Biochemist: The target is a BON domain-containing protein from Rhizobium: MSFEPESLAHDQLANVQAAVSMEPELESSSISVSMVGRSVLLEGNVADYGDREKATAIAALIAGPENVSDRMRDRDEMASTSPTQE

The starting design is a 94-residue minibinder: NLSLPAQRRMQRQLRELIRRIKRWKKGQSKEVRDAARIIIEHLKQILKIKDKEKALKYLVGVLSELMYAAQHIEPEFYIFYYMLLEIYDSVANQ

Co-folded model of the target and the binder:
């Protein structure tokens, strides 16, 4: 039973960013990925809830669903005057 | 950039891997099929890549997805993890 050293998956932040960038029809330039402890934090703006779910599911497939914090905003949450900061 | 022969080899290997995952996932639970769908879509994006460094970065992303899926969702994902690792090594040595 063999598997690559932990170093292949060691840069979890880079791996999540690459995976989010791969997703078709997801505008990843508006999504910020960072690490807080063991957790992946997703911030930024997405077009709708569907894109939010896609980004979250991708991050969960690398870090685990318990280790993903979703702080993104979709178009409905931004309808008033929400800025694109973070 | 990858040479044309290296691009064609990578693409051939990725298409075979995609085909095997697609066939395998049909008998699997929804959770397994959902993970496989993400992995397949991301493998398809790599087919379009000519830049060696970008291809390697995306390959690591999918390796990470496969590693988690094998450890936490369905151990048979390890079959595809090791297939993709061979592809990664082939690309890295171009």
């Amino acid at each position: 039973m063999s598997f690559e050293p932990e170093s292949l998956a060691h840069d979890q932040l880079a791996n999540v960013q690459a995976a989010v960038s791969m997703e078709p029809e997801l505008e990843s330039s508006s999504i910020s990925v960072s690490m807080v402890g063991r957790s992946v934090l997703l911030e930024g703006n997405v077009a709708d809830y569907g894109d939010r779910e896609k980004a979250t599911a991708i991050a969960a497939l690398i870090a685990g669903p318990e280790n993903v914090s979703d702080r993104m905003r979709d178009r409905d949450e931004m309808a008033s005057t929400s800025p694109t900061q973070e | 950039n990858l040479s044309l022969p290296a691009q064609r080899r990578m693409q051939r290997q990725l298409r075979e891997l995609i085909r095997r995952i697609k066939r395998w996932k049909k008998g699997q639970s929804k959770e397994v099929r959902d993970a496989a769908r993400i992995i397949i879509e991301h493998l398809k994006q790599i087919l379009k890549i000519k830049d060696k460094e970008k291809a390697l970065k995306y390959l690591v992303g999918v390796l990470s997805e496969l590693m988690y899926a094998a450890q936490h969702i369905e151990p048979e994902f390890y079959i595809f993890y090791y297939m993709l690792l061979e592809i990664y090594d082939s690309v890295a040595n171009q």

Where do they meet?

Structural biologist: On a mostly helical patch of the target. One stretch supplies N15, A18, A19 and M22, followed by E23 and P24 in a loop. Another supplies the nonpolar A57, I58, L61 and I62, followed by G64 in a loop. The binder faces them with its second and third helices. Every structure and binding outcome here is a prediction from a modeled interface, not a measurement.

Biochemist: What happens with E41N+V60N?

Structural biologist: The pair is predicted to be helpful. In the binder's second helix, E41 sits near target E23, putting two negative charges together, whereas neutral N41 just grazes target E23 and P24. In the third helix, V60 brushes target L8 and N15, and N60 brushes only N15. Relief of charge repulsion is a plausible reason, though neither replacement is tested alone. This variant becomes the working design.

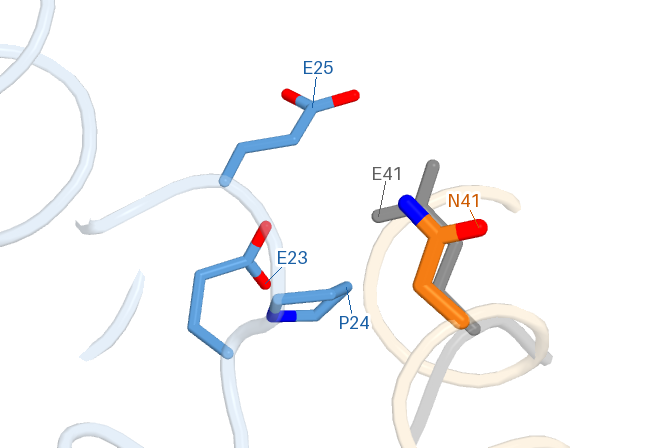
E41N is shown near target E23, P24 and E25, with the old side chain gray, the new one orange and target residues blue. In every panel, a dashed line is a polar contact in that particular model; the text follows the consensus of the predictions, so the two can differ.

Biochemist: How does S64Y+I73K compare with that?

Structural biologist: It is predicted to be very harmful. On the third helix, S64 hydrogen-bonds to target N15 and rests against target I62, while I73 lightly touches target L61. The variant has no reliable placement on the target, so its new contacts are unknown. Tyrosine may be too large for the serine's space, but the new lysine could also be responsible.

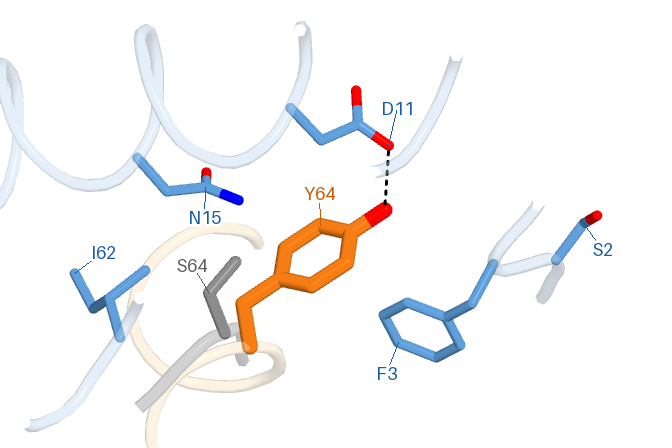
S64Y is shown with target residues including D11, N15 and I62.

Biochemist: What about I38R?

Structural biologist: That replacement is predicted to be strongly harmful. I38, on the second helix, lies against target L61, and with arginine the model finds no convincing complex. The likely cost is trading a contact between two hydrophobic side chains for a long, charged group that prefers water.

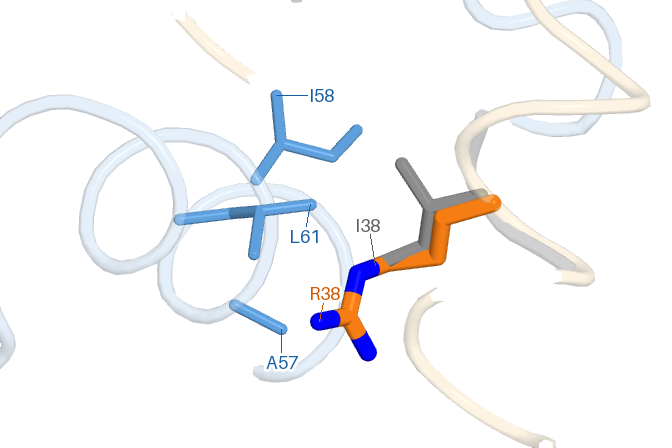
I38R appears beside target A57, I58 and L61.

Biochemist: And I38V+K57G?

Structural biologist: Also predicted to be very harmful. Valine shortens the side chain that reaches target L61, and glycine removes the third-helix lysine that leans on target A18. Glycine also tends to loosen helices. Either loss could matter, and the modeled arrangement is too uncertain to separate them.

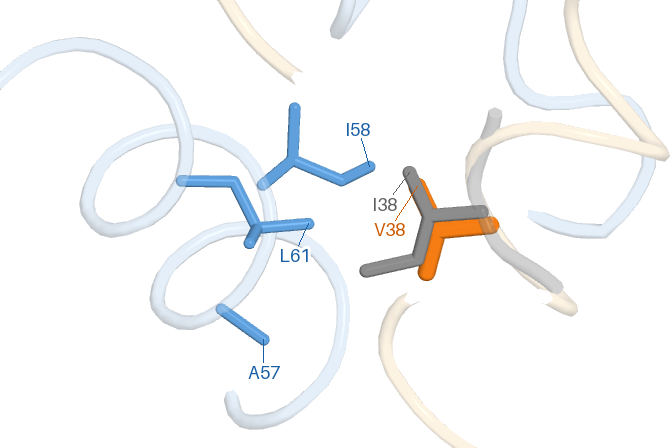
I38V is drawn with target A57, I58 and L61.

Biochemist: What does H42R do?

Structural biologist: It is predicted to be harmful, though less severely. In the working design, H42 on the second helix nestles against target A19, M22 and I58 and hydrogen-bonds to target E23, linking both stretches of the site. With arginine the binder sits differently, and R42 lies against target A57 instead. The compact histidine ring seems to combine packing and hydrogen bonding in a way the longer side chain does not reproduce.

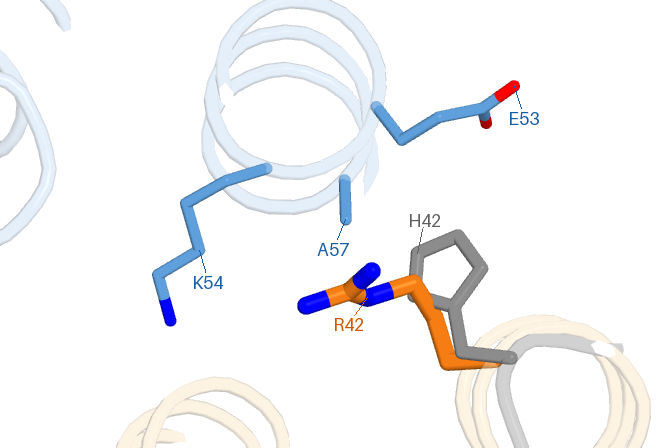
H42R is shown near target E53, K54 and A57.

Biochemist: How does Y58E+E65F fare?

Structural biologist: This pair is predicted to be highly harmful. Both positions are on the third helix, where Y58 covers target A18 and M22, and E65 lies along target L61 and I62. No dependable complex emerges. A charge in place of the tyrosine ring may suit that nonpolar surface poorly, and rigid phenylalanine may not fit where flexible glutamate does.

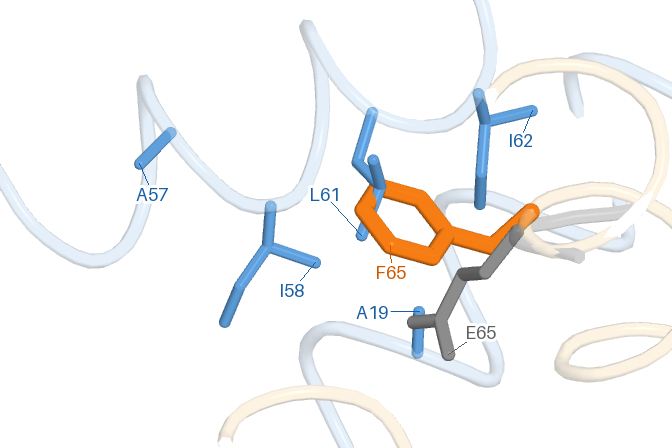
E65F appears with target residues including I58, L61 and I62.

Biochemist: What comes of L59I+Y68N?

Structural biologist: The combination is predicted to be very harmful, leaving the binder's placement unresolved. L59 makes no consistent contact with the target, but Y68, farther along the third helix, spreads over target L61, I62 and G64. Losing that broad ring is the more obvious suspect, although isoleucine at 59 could disturb the binder's own packing.

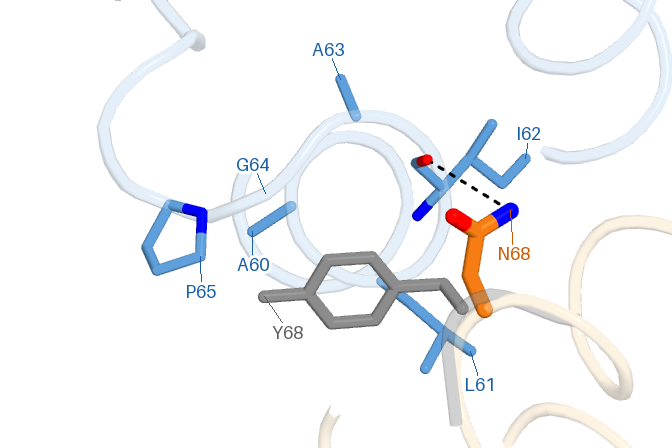
Y68N is drawn beside the target stretch from A60 to P65.

Biochemist: And G61F?

Structural biologist: It is predicted to be severely harmful. Binder G61, on the third helix, only skims target N15, M22 and I62. Phenylalanine gives no trustworthy bound structure. I infer that the helix passes too close to the target here to accommodate a large ring.

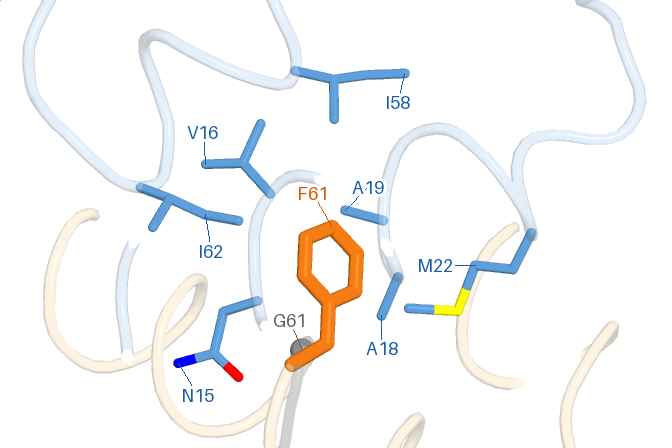
G61F is shown among target residues including N15, M22 and I62.

Biochemist: What is the result of Y58I+A69I?

Structural biologist: Together they are predicted to be very harmful. The tyrosine ring over target A18 and M22 goes, while A69, a third-helix residue just touching target L61, gains bulk. The variant cannot be placed with confidence. Lost coverage at 58 and crowding at 69 are both possible causes.

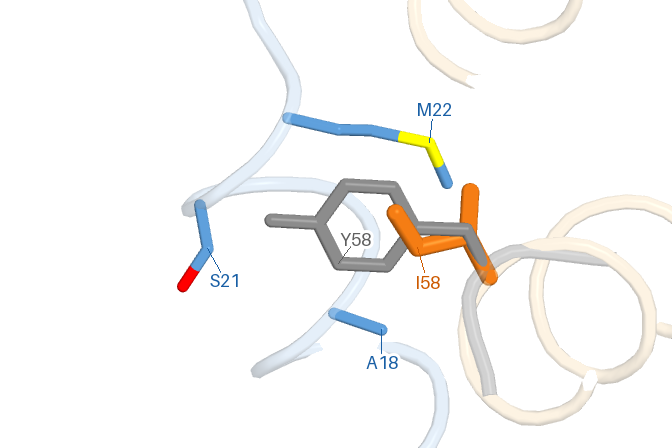
Y58I appears next to target A18, S21 and M22.

Biochemist: How about A35Q+Y68E?

Structural biologist: This variant is predicted to be strongly harmful, with no clear bound arrangement. A35 on the second helix grazes target L61, which binder Y68 also covers, along with target I62 and G64. Both replacements bring polar groups toward that leucine, which probably offers them little in return for shedding water.

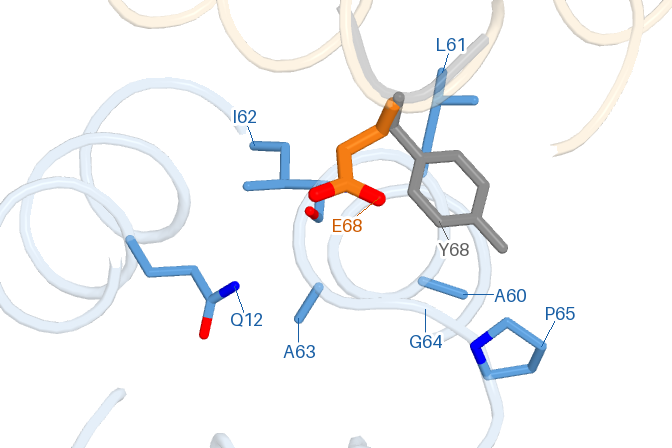
Y68E is shown with target residues including L61, I62 and G64.

Biochemist: What does E65V do alone?

Structural biologist: It is predicted to be very harmful. Valine might look like a natural partner for target L61 and I62, the residues binder E65 lies against, yet no credible complex forms in the model. Glutamate can pack with its methylene groups while pointing its charge toward water. Valine may lack the reach, and its branching is less favorable in a helix.

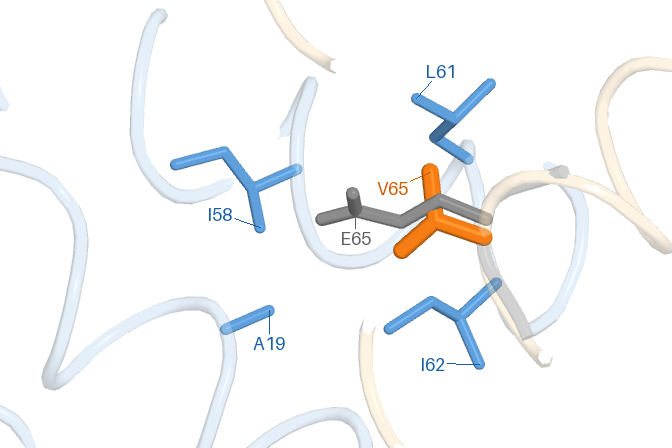
E65V is drawn with target A19, I58, L61 and I62.

Biochemist: And Y58F+Y68N?

Structural biologist: That pair is predicted to be highly harmful, and its contacts cannot be read reliably. Phenylalanine keeps the ring that meets target A18 and M22, dropping only the hydroxyl. Asparagine removes the ring over target L61, I62 and G64. I suspect the larger change at 68, but this variant does not clear Y58F.

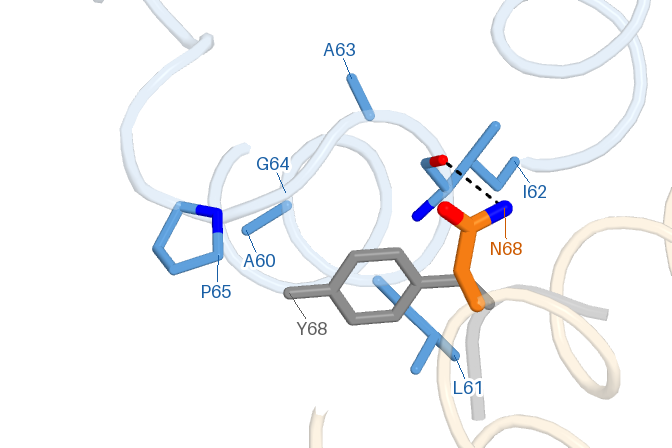
Y68N appears alongside target residues A60 through P65.

Biochemist: What happens with A69Y?

Structural biologist: On its own, it is predicted to be very harmful. The alanine only just reaches target L61, and with tyrosine the binder has no well-defined position. A light contact need not mean spare room: the ring may crowd the target or neighboring binder side chains.

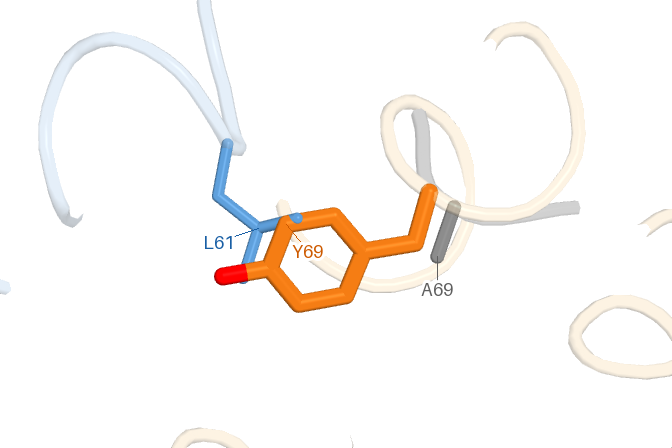
A69Y is shown beside target L61.

Biochemist: How does Y58W+Y68I turn out?

Structural biologist: It is predicted to be severely harmful. Tryptophan enlarges the ring facing target A18 and M22, and isoleucine replaces the flat ring over target L61, I62 and G64 with a shorter, branched group. The resulting complex is uncertain. Both new residues are hydrophobic, so shape probably matters at one or both positions.

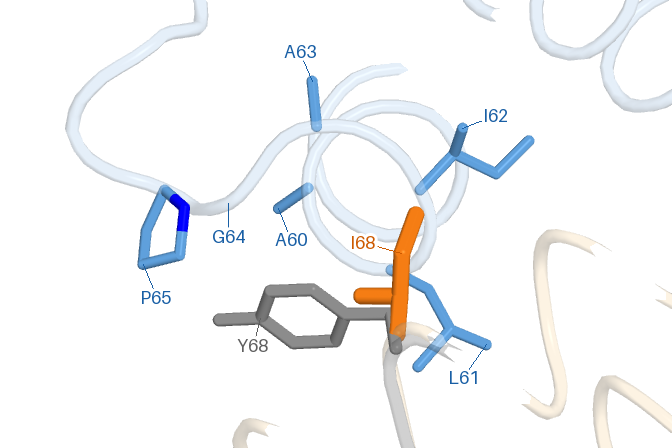
Y68I is drawn near the target segment from A60 to P65.

Biochemist: What about G61A?

Structural biologist: This replacement is predicted to be helpful. Where glycine skims target N15, M22 and I62, alanine settles against N15. Other contacts shift too: binder I38 gains target A57, binder I39 gains target L61, and the hydrogen bond to target N15 passes from binder S64 to binder N60. A methyl group apparently fills a space too small for phenylalanine, and it may also steady the helix. G61A joins E41N+V60N in the working design.

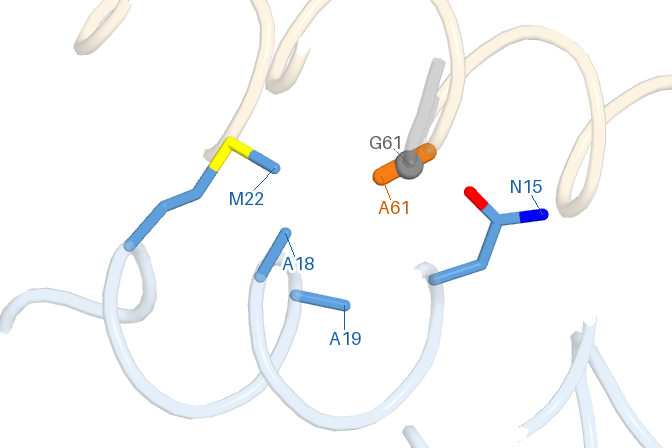
G61A appears with target N15, A18, A19 and M22.

Biochemist: And Q45E+S64A?

Structural biologist: The two together are predicted to be helpful. On the second helix, E45 lies against target M22 and P24, just as Q45 does, and A64 keeps the serine's contacts with target N15 and I62. The contacts therefore do not explain the gain. With S64 no longer hydrogen-bonding to the target, its hydroxyl may be dispensable, and alanine favors helices without tyrosine's bulk. Neither replacement can be credited alone, and both enter the working design.

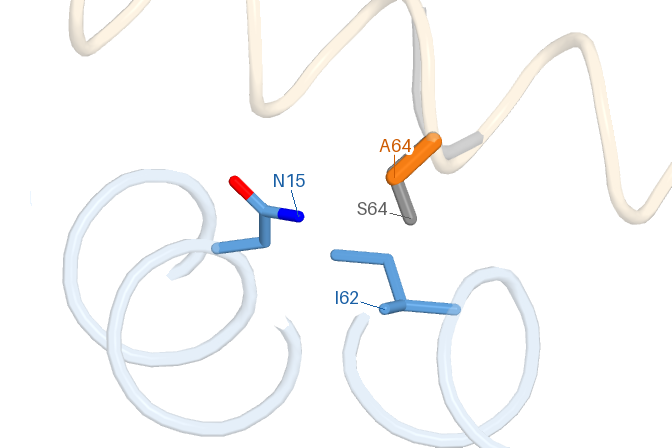
S64A is shown next to target N15 and I62.

Biochemist: What does Y68N do by itself in this design?

Structural biologist: It is predicted to be very harmful. Y68 now rests on target L61 and G64, whereas N68 touches target L61 and I62 and no longer reaches the loop glycine. A small polar amide seems a poor substitute for a broad aromatic surface. This supports the suspicion about Y68N in the earlier pairs.

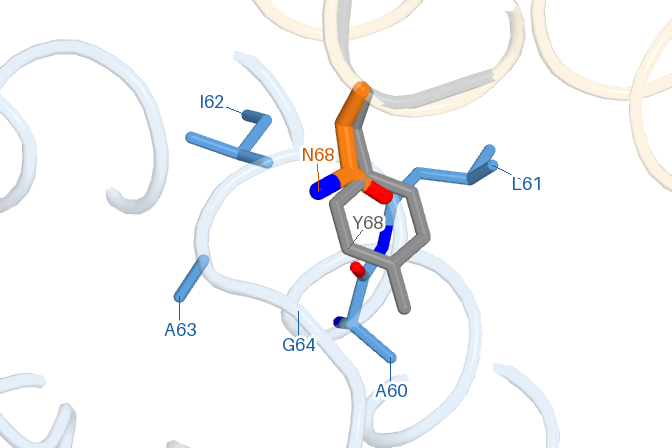
Y68N is drawn with target residues A60 through G64.

Biochemist: How does E65D fare?

Structural biologist: It is predicted to be strongly harmful. E65 still lies along target L61 and I62, and aspartate leaves the binder without a reliable placement. The charge is unchanged and the chain is one methylene shorter, which points to reach, or to aspartate's weaker preference for helices.

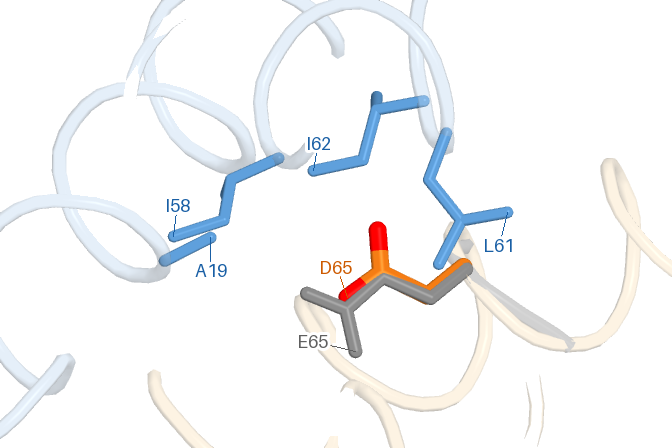
E65D appears beside target A19, I58, L61 and I62.

Biochemist: Which design comes out best overall?

Structural biologist: The one carrying E41N+Q45E+V60N+G61A+S64A. It is predicted to be far better than the start, and its interface is modeled with confidence. Its sequence is: NLSLPAQRRMQRQLRELIRRIKRWKKGQSKEVRDAARIIINHLKEILKIKDKEKALKYLNAVLAELMYAAQHIEPEFYIFYYMLLEIYDSVANQ

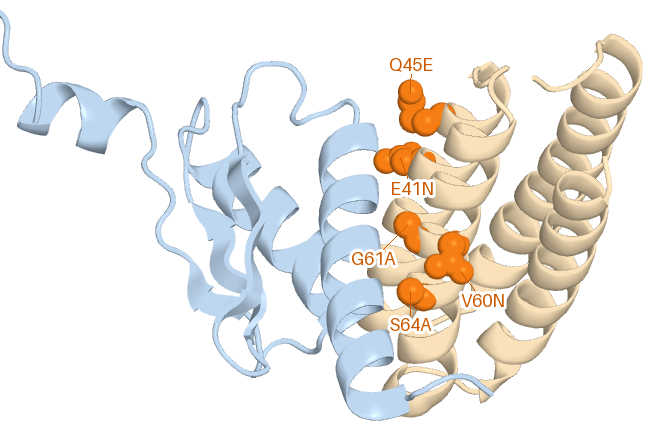
The whole final complex is shown with the target pale blue, the binder pale orange and side chains that differ from the start as orange spheres.

Biochemist: So what does this target want from a binder?

Structural biologist: The predictions favor closely fitted packing around target M22, L61 and I62. On the binder's second helix, that means hydrophobic I38, supported by A35 and I39, against target L61, and H42 bridging the site while hydrogen-bonding to target E23. On the third helix, they favor glutamate's length at 65 and tyrosine's ring at 68. Binder Y58 and V62 cover target M22, though Y58 is only ever replaced in pairs and V62 never is.

They also favor small side chains where the binder passes close to the target, with alanine at 61 and 69. Paired replacements support alanine at 64, glutamate at 45, a neutral residue at 41 near target E23, and asparagine at 60, which hydrogen-bonds to target N15. The changes to avoid, as modeled, are arginine at 38 or 42, large rings at 61, 69 and probably 64, and shorter side chains at 65 or 68.